The target, a NifU N-terminal domain-containing protein of the NIF FeS cluster assembly system from Caudoviricetes, poses a problem of mixed chemistry. Its helical site combines large aromatic side chains with low stretches of glycine and alanine, and has glutamates and a lysine among them. A binder has to cover this uneven, greasy surface while accommodating the charges.

Target sequence: MAIQFRTQEIYANDLEVGDSFLYRDQYICTIEGIEDRGDKSLLLRVVSTTFGGMDLRFDVILRNWDVATVVIAQVGGCGSATHHEFQELVDQLRKLVKDAKGMAKLEHEKLSLWGEGYFQGKEAAFSLAAQWIEELI

The starting design, an 87-residue minibinder: LSRKERIARIIVKLADEGNDLTWMAVRNGMSPEEFERARRRLARRLVREYFSSPREVEEATELIVRRFEELSRARKRIFEDYKRRRQ

Backbone model:
Amino acid sequence: MAIQFRTQEIYANDLEVGDSFLYRDQYICTIEGIEDRGDKSLLLRVVSTTFGGMDLRFDVILRNWDVATVVIAQVGGCGSATHHEFQELVDQLRKLVKDAKGMAKLEHEKLSLWGEGYFQGKEAAFSLAAQWIEELI
Amino acid sequence: LSRKERIARIIVKLADEGNDLTWMAVRNGMSPEEFERARRRLARRLVREYFSSPREVEEATELIVRRFEELSRARKRIFEDYKRRRQ
Repeated sequence: MAIQFRTQEIYANDLEVGDSFLYRDQYICTIEGIEDRGDKSLLLRVVSTTFGGMDLRFDVILRNWDVATVVIAQVGGCGSATHHEFQELVDQLRKLVKDAKGMAKLEHEKLSLWGEGYFQGKEAAFSLAAQWIEELI
Repeated sequence: LSRKERIARIIVKLADEGNDLTWMAVRNGMSPEEFERARRRLARRLVREYFSSPREVEEATELIVRRFEELSRARKRIFEDYKRRRQ
């Protein structure tokens, strides 16, 4: 059974503690520590849990410009969290649209043209952002 | 966070902070050149909250600047309408 991963290639110098990457295209290693060696290389302290269910800890040395294949999601094992997370952002933006519309109405009632225009701008901006994020789904 | 999730969160922040910047630009009479520089500066700052690779920052900044230009055009019409109605 092939497990499919979403991955991203990044330079080693951009890795952070907590990132997981494919080591030798077989092992998923999670970074527990990073030490700059001072000669344009990094010492990564990693843990891998794919060796027989045991946690194996070891060091990986990469040059700053080496490319690491970072694992960002596992696809096909469980339901997609990505779709659900984007829908939550859209829902948050739709709430912000309603709030901005309400604030624009309050400013209109106060005869505050600049305040009304400000919140109508927010309403339009959040609506467009929600549309863009829906297109990413 | 995935690349898509990072971009989405930047878009949320852009919708809020970009509106505020556009409001300030209109109120303070920023030149088009000053406003363009301010938009790029904001876009790069937001992108750097989620990306650190120089290549990724450059790529994402161009995407966010394009989105910001779209937002700015839509909001400019709203603000111009209110300027015409002001006493």

The binder meets the site with helices 1 and 3. Plausible as they look, all the structures and binding effects here are computed, not measured. Each step mutates the working design, the best so far, and is compared with it.

## Step 1: A8S/F51L

Binder A8, in helix 1, rests against target F86 and I133, while F51 lies in a loop with no lasting target contact. With A8S/F51L, predicted binding goes sharply downward. The variant cannot be placed reliably, so its contacts are unknown. A hydroxyl between hydrophobic side chains could be costly, but F51L might also disturb the fold.

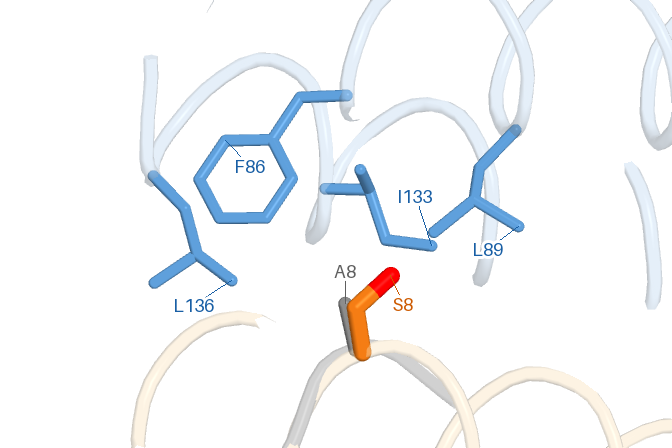
A8S laid onto the earlier pose, with the old side chain gray, the new one orange, and target F86, L89, I133 and L136 blue. The close-ups each come from a single predicted structure, whose polar contacts are dashed; the description keeps to bonds found in a majority of the models.

## Step 2: V12N/L71V

Binder V12 touches target L93, and L71, in helix 3, lies against target A125, L128 and W132. In this model, V12N/L71V appears to leave the binder worse at binding. No trustworthy pose emerges. Either mutation could erode hydrophobic packing, one by adding polarity and the other by shortening the side chain.

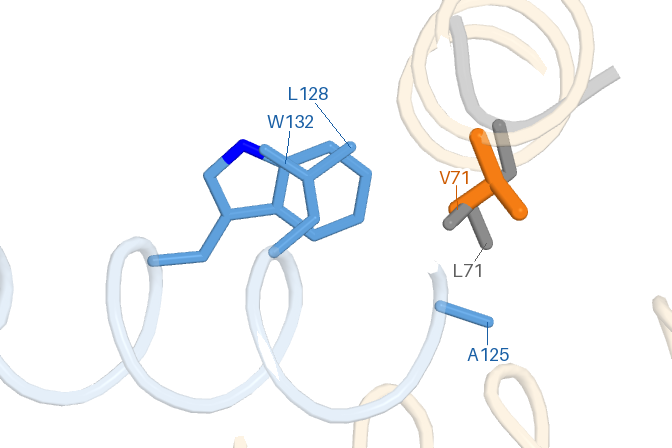
L71V laid onto the earlier pose, beside target A125, L128 and W132.

## Step 3: E5D/D20P

In helix 1, E5 touches target F86 and sits near the like charge of target E85, while D20 hydrogen-bonds to target Y118. If E5D/D20P is made, binding is likely to be poorer. The pose is uncertain, but proline is the natural suspect, since it strains a helix and cannot make that hydrogen bond.

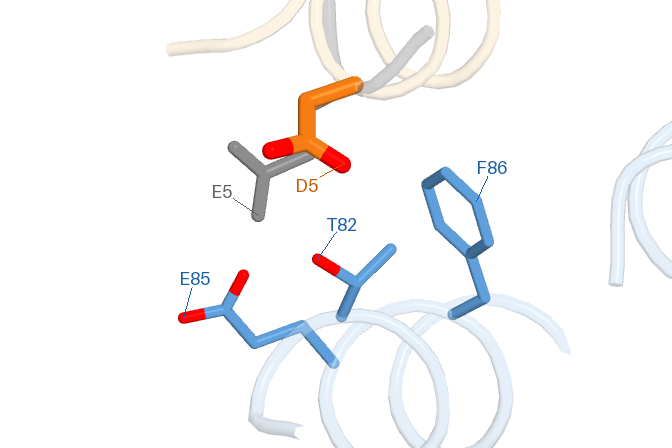
E5D laid onto the earlier pose, near target T82, E85 and F86.

## Step 4: F79W/R85D

In helix 3, F79 covers target G117, and binder R85 has no steady partner. Introduce F79W/R85D and you get no real shift in predicted binding. W79 reaches target W114 and binder R75 gains a hydrogen bond to the target's G117 backbone, but binder L71, R75 and Y82 lose some packing. The changes may cancel, and the starting design stays.

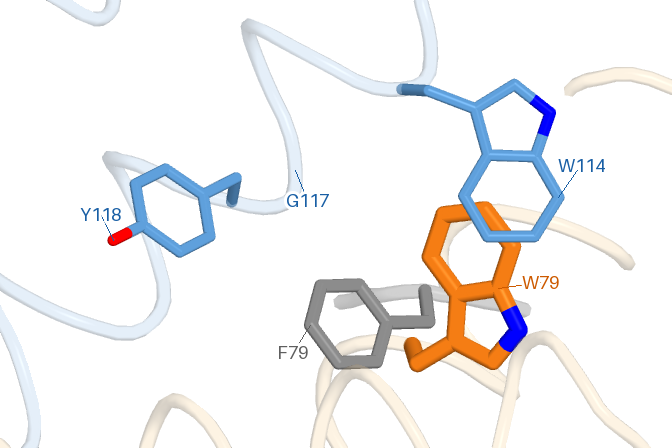
F79W with target W114, G117 and Y118.

## Step 5: R6K/R86N

Binder R6, in helix 1, makes no stable target contact, and R86, at the end of helix 3, only grazes target L113. R6K/R86N likely binds on par with the working design and is not kept. N86 settles against L113, a peripheral contact that seems to add little.

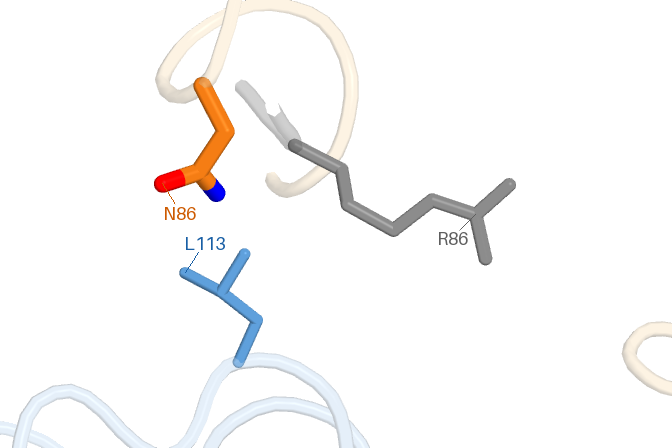
R86N beside target L113, with the old binder laid onto the new pose.

## Step 6: D20E/R85G

Binder D20 both touches and hydrogen-bonds to target Y118, whereas binder R85 is unengaged. D20E/R85G leaves predicted affinity about as it is and is set aside. Glutamate preserves the Y118 interactions, which may explain the tolerance, even though the salt bridge from binder D16 to target K122 disappears along with some packing elsewhere.

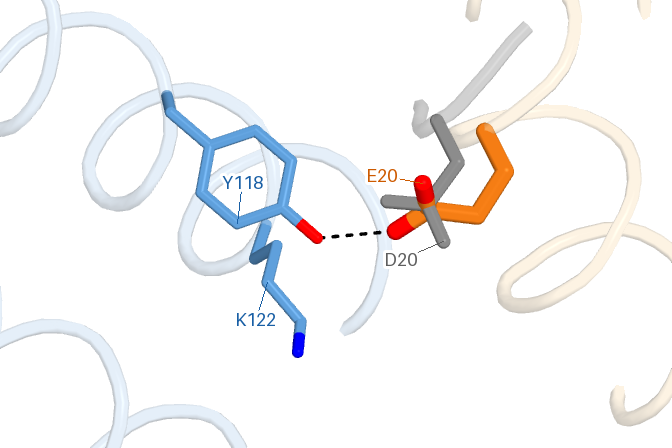
D20E with target Y118 and K122.

## Step 7: P54R/R67I

In helix 3, P54 has no steady target contact and R67 lies against target W132. For P54R/R67I, the direction of predicted binding is downward. I67 still meets W132, but the pose shifts and binder I11 parts from target W132 and I133. That lost packing may be the cost, though either mutation could cause it.

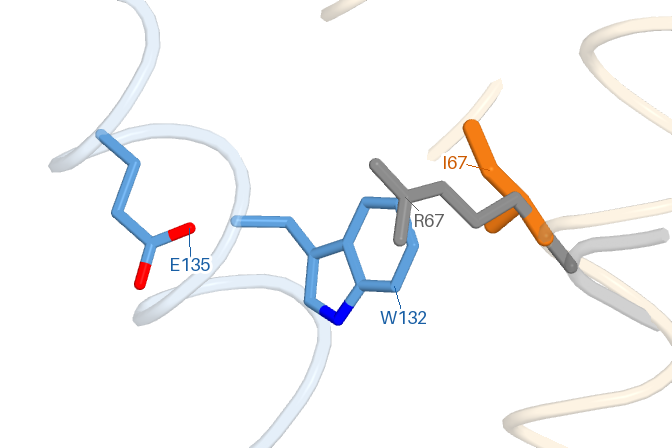
R67I with target W132 and E135.

## Step 8: L1Q/E5M

Binder L1 sits unengaged at the N-terminus, and E5 leans on target F86 with its carboxylate near target E85. In this model, L1Q/E5M appears to make the binder far better at binding, and it becomes the working design. M5 packs against both E85 and F86, while binder Y82 gives up target E116 and G117. Methionine probably relieves charge repulsion and adds nonpolar surface, although its effect is not separated from that of L1Q.

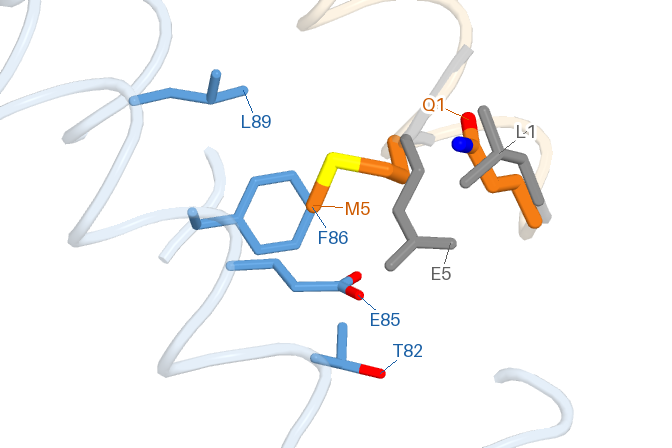
E5M and L1Q with target T82, E85, F86 and L89, the old binder laid onto the new pose.

## Step 9: R27I/Y82F

Binder R27, in helix 1, touches target W114. Binder Y82 now rests on target L113 and W114, hydrogen-bonding to the latter. If R27I/Y82F is made, binding is likely to be comparable, so the working design stands. I27 keeps the W114 contact, and F82 spreads across target L113, E116, G117 and Q120. The tyrosine hydroxyl looks dispensable in this pairing.

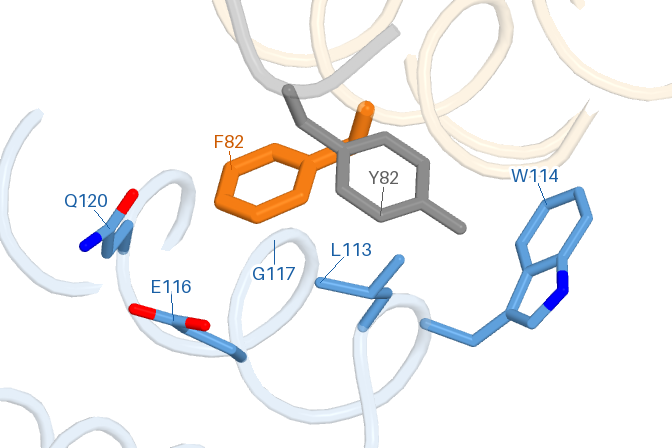
Y82F with target L113, W114, E116, G117 and Q120.

## Step 10: D16V/D20L

In the working design, helix 1 residues D16 and D20 both form salt bridges with target K122. D16 also touches target F126, and D20 hydrogen-bonds to target Y118. Introduce D16V/D20L and you get a steep decline in predicted binding. V16 retains F126, but L20 finds no stable partner and binder V12 leaves target L93. The lysine and the tyrosine hydroxyl probably need polar partners, which hydrocarbon side chains cannot supply.

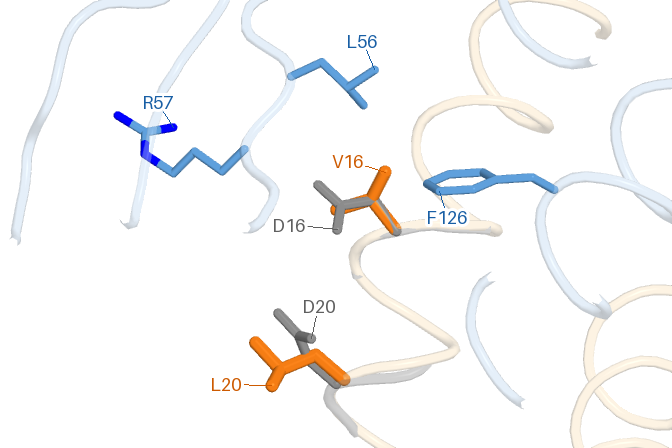
D16V and D20L with target L56, R57 and F126, the old binder laid onto the new pose.

## Step 11: A8L/Y82R

Binder A8 tucks against target F86 and I133, and binder Y82 against target L113 and W114. A8L/Y82R likely binds far more loosely than the working design. L8 additionally reaches target L136 and R82 forms a salt bridge with target E116, yet binder I11 loses I133. Leucine may wedge helix 1 away. Together with the serine variant, this suggests a small nonpolar niche, though neither mutation is tested alone.

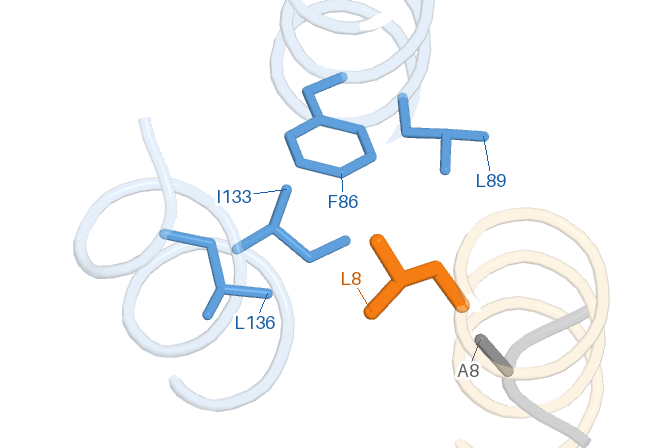
A8L with target F86, L89, I133 and L136.

## Step 12: A15L/R67L

Binder A15, midway along helix 1, faces target A125 and F126, and binder R67 lies on target W132. A15L/R67L greatly weakens predicted affinity. There is no dependable pose to inspect. Leucine may be too bulky where alanine lets the helices approach closely, but losing R67 could contribute too.

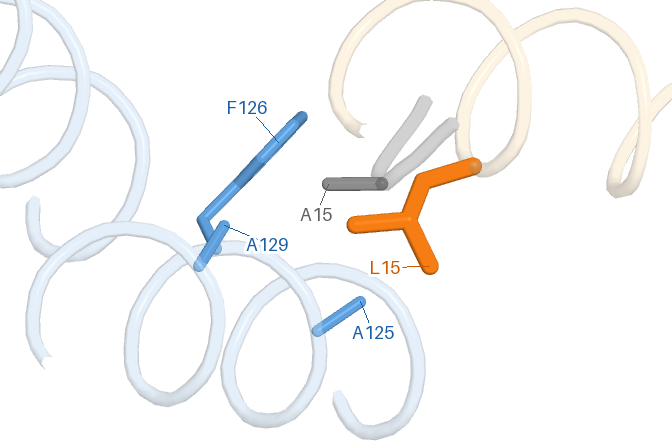
A15L laid onto the earlier pose, against target A125, F126 and A129.

## Step 13: W23F/I78W

W23, in helix 1, contacts target W114, G117 and Y118, while I78, in helix 3, touches target Q120. With W23F/I78W, predicted binding moves upward, and both mutations are carried forward. F23 keeps W114 and Y118, and W78 only brushes Q120. The pose shifts, bringing binder M5 to target A81 and letting the binder's D16 backbone hydrogen-bond to target K122. The smaller ring may seat helix 1 better, though W78 could share the credit.

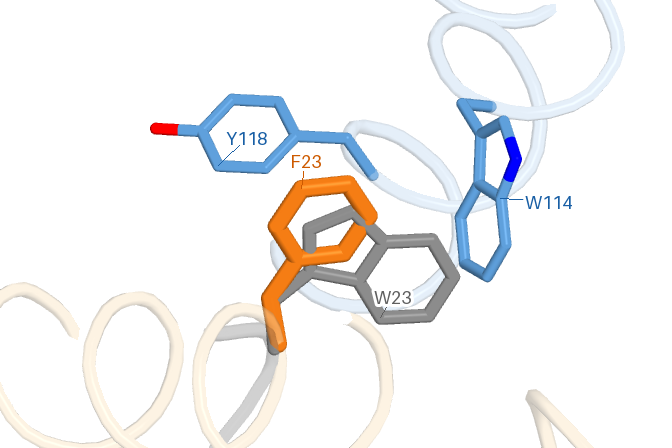
W23F with target W114 and Y118, the old binder laid onto the new pose.

## Step 14: N19T/F23K

In helix 1, N19 lies over target G121 and K122, and F23 meets target W114 and Y118. In this model, N19T/F23K appears to leave the binder far worse at binding. T19 keeps only K122, K23 still touches the aromatics, and the pose shifts so that binder M5 loses target A81 and binder I11 loses target I133. Lysine may be a poor substitute for a ring here, and branched threonine may fit badly over the glycine.

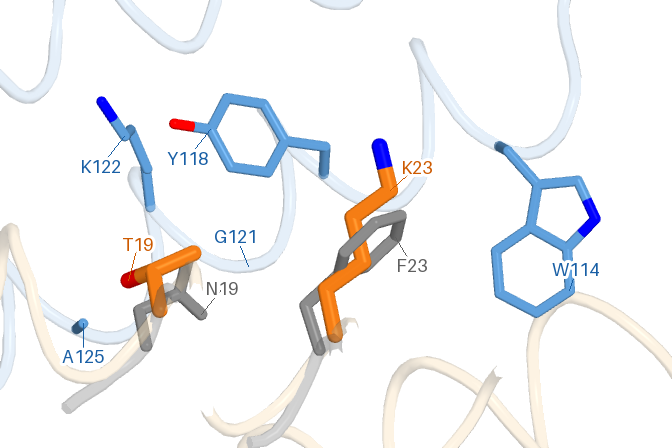
N19T and F23K with target W114, Y118, G121, K122 and A125.

## Step 15: R67V/Y82E

Binder R67 rests on target W132, and binder Y82 on target L113. If R67V/Y82E is made, binding is likely to be poorer. V67 stays on W132, but E82 disengages. In the shifted pose helix 3 gains contacts, while binder I11 loses target W132 and I133 and binder M5 loses target A81. I11 suffers the same loss in step 7, hinting that a branched residue at 67 unsettles this region, though glutamate may also suit L113 poorly.

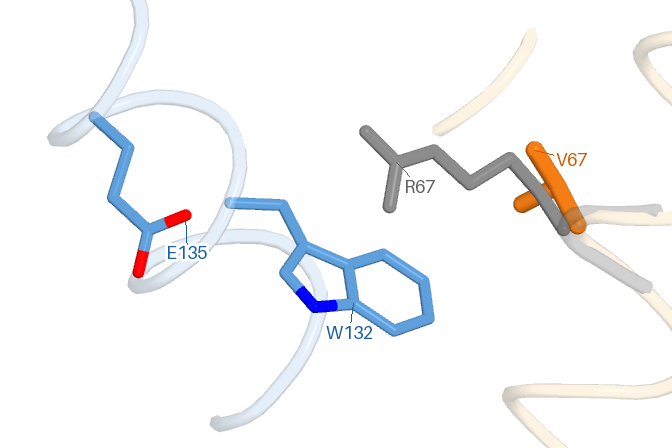
R67V with target W132 and E135.

## Step 16: R75L/Y82V

In helix 3, R75 only skims target G121, and Y82 touches target L113. Introduce R75L/Y82V and you get an improvement in predicted binding, so both are kept. L75 packs over G121, and V82 against target L113 and W114. As the pose shifts, binder F79 gains G121 and K83 gains W114, while M5 loses target A81 and L89 and the D16 backbone hydrogen bond goes. Compact nonpolar side chains plausibly fit this shallow surface better, though their contributions cannot be separated.

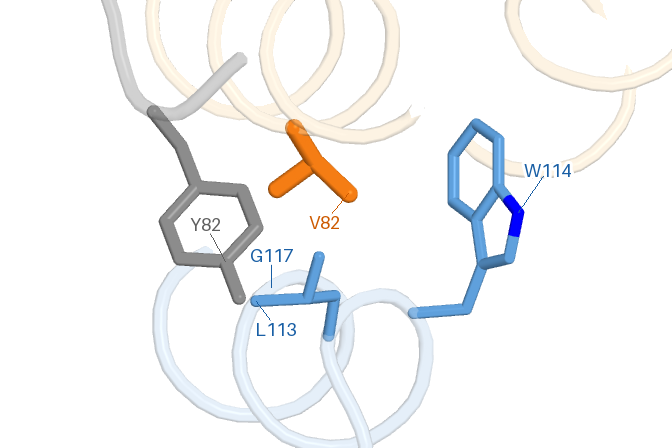
Y82V with target L113, W114 and G117, the old binder laid onto the new pose.

## The resulting design

The best design overall carries L1Q/E5M/W23F/R75L/I78W/Y82V. Its interface is modelled with confidence, and it is predicted to bind far better than the start.

Final sequence: QSRKMRIARIIVKLADEGNDLTFMAVRNGMSPEEFERARRRLARRLVREYFSSPREVEEATELIVRRFEELSRALKRWFEDVKRRRQ

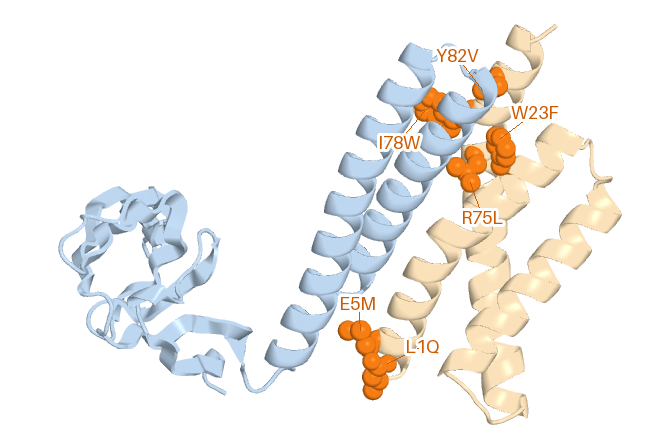
The final complex, with the target pale blue, the binder pale orange and the side chains that differ from the start as orange spheres.

## What the target wants

Because the mutations come in pairs, preferences at single positions remain inferences. Along binder helix 1, the predictions favor an uncharged, nonpolar residue such as methionine at 5, beside target E85 and F86, and alanines at 8 and 15. Hydrophobic I11 and V12 cover target W132, I133 and L93. A polar stretch follows, with acids at 16 and 20 for target K122 and Y118 and asparagine at 19, and then phenylalanine at 23 against target W114 and Y118.

Along helix 3, they favor keeping arginine at 67, which in the final model lies on target W132 and forms a salt bridge with target E135. They also favor leucines at 71 and 75, an aromatic at 79 near the target's glycines, and an uncharged residue such as valine at 82 against target L113 and W114. The changes to avoid are those that accompany weaker predicted binding: bulk at 8 or 15, polarity at 8 or 12, proline at 20, hydrophobic replacements for the acids at 16 and 20 or for R67, and charge at 23 or 82.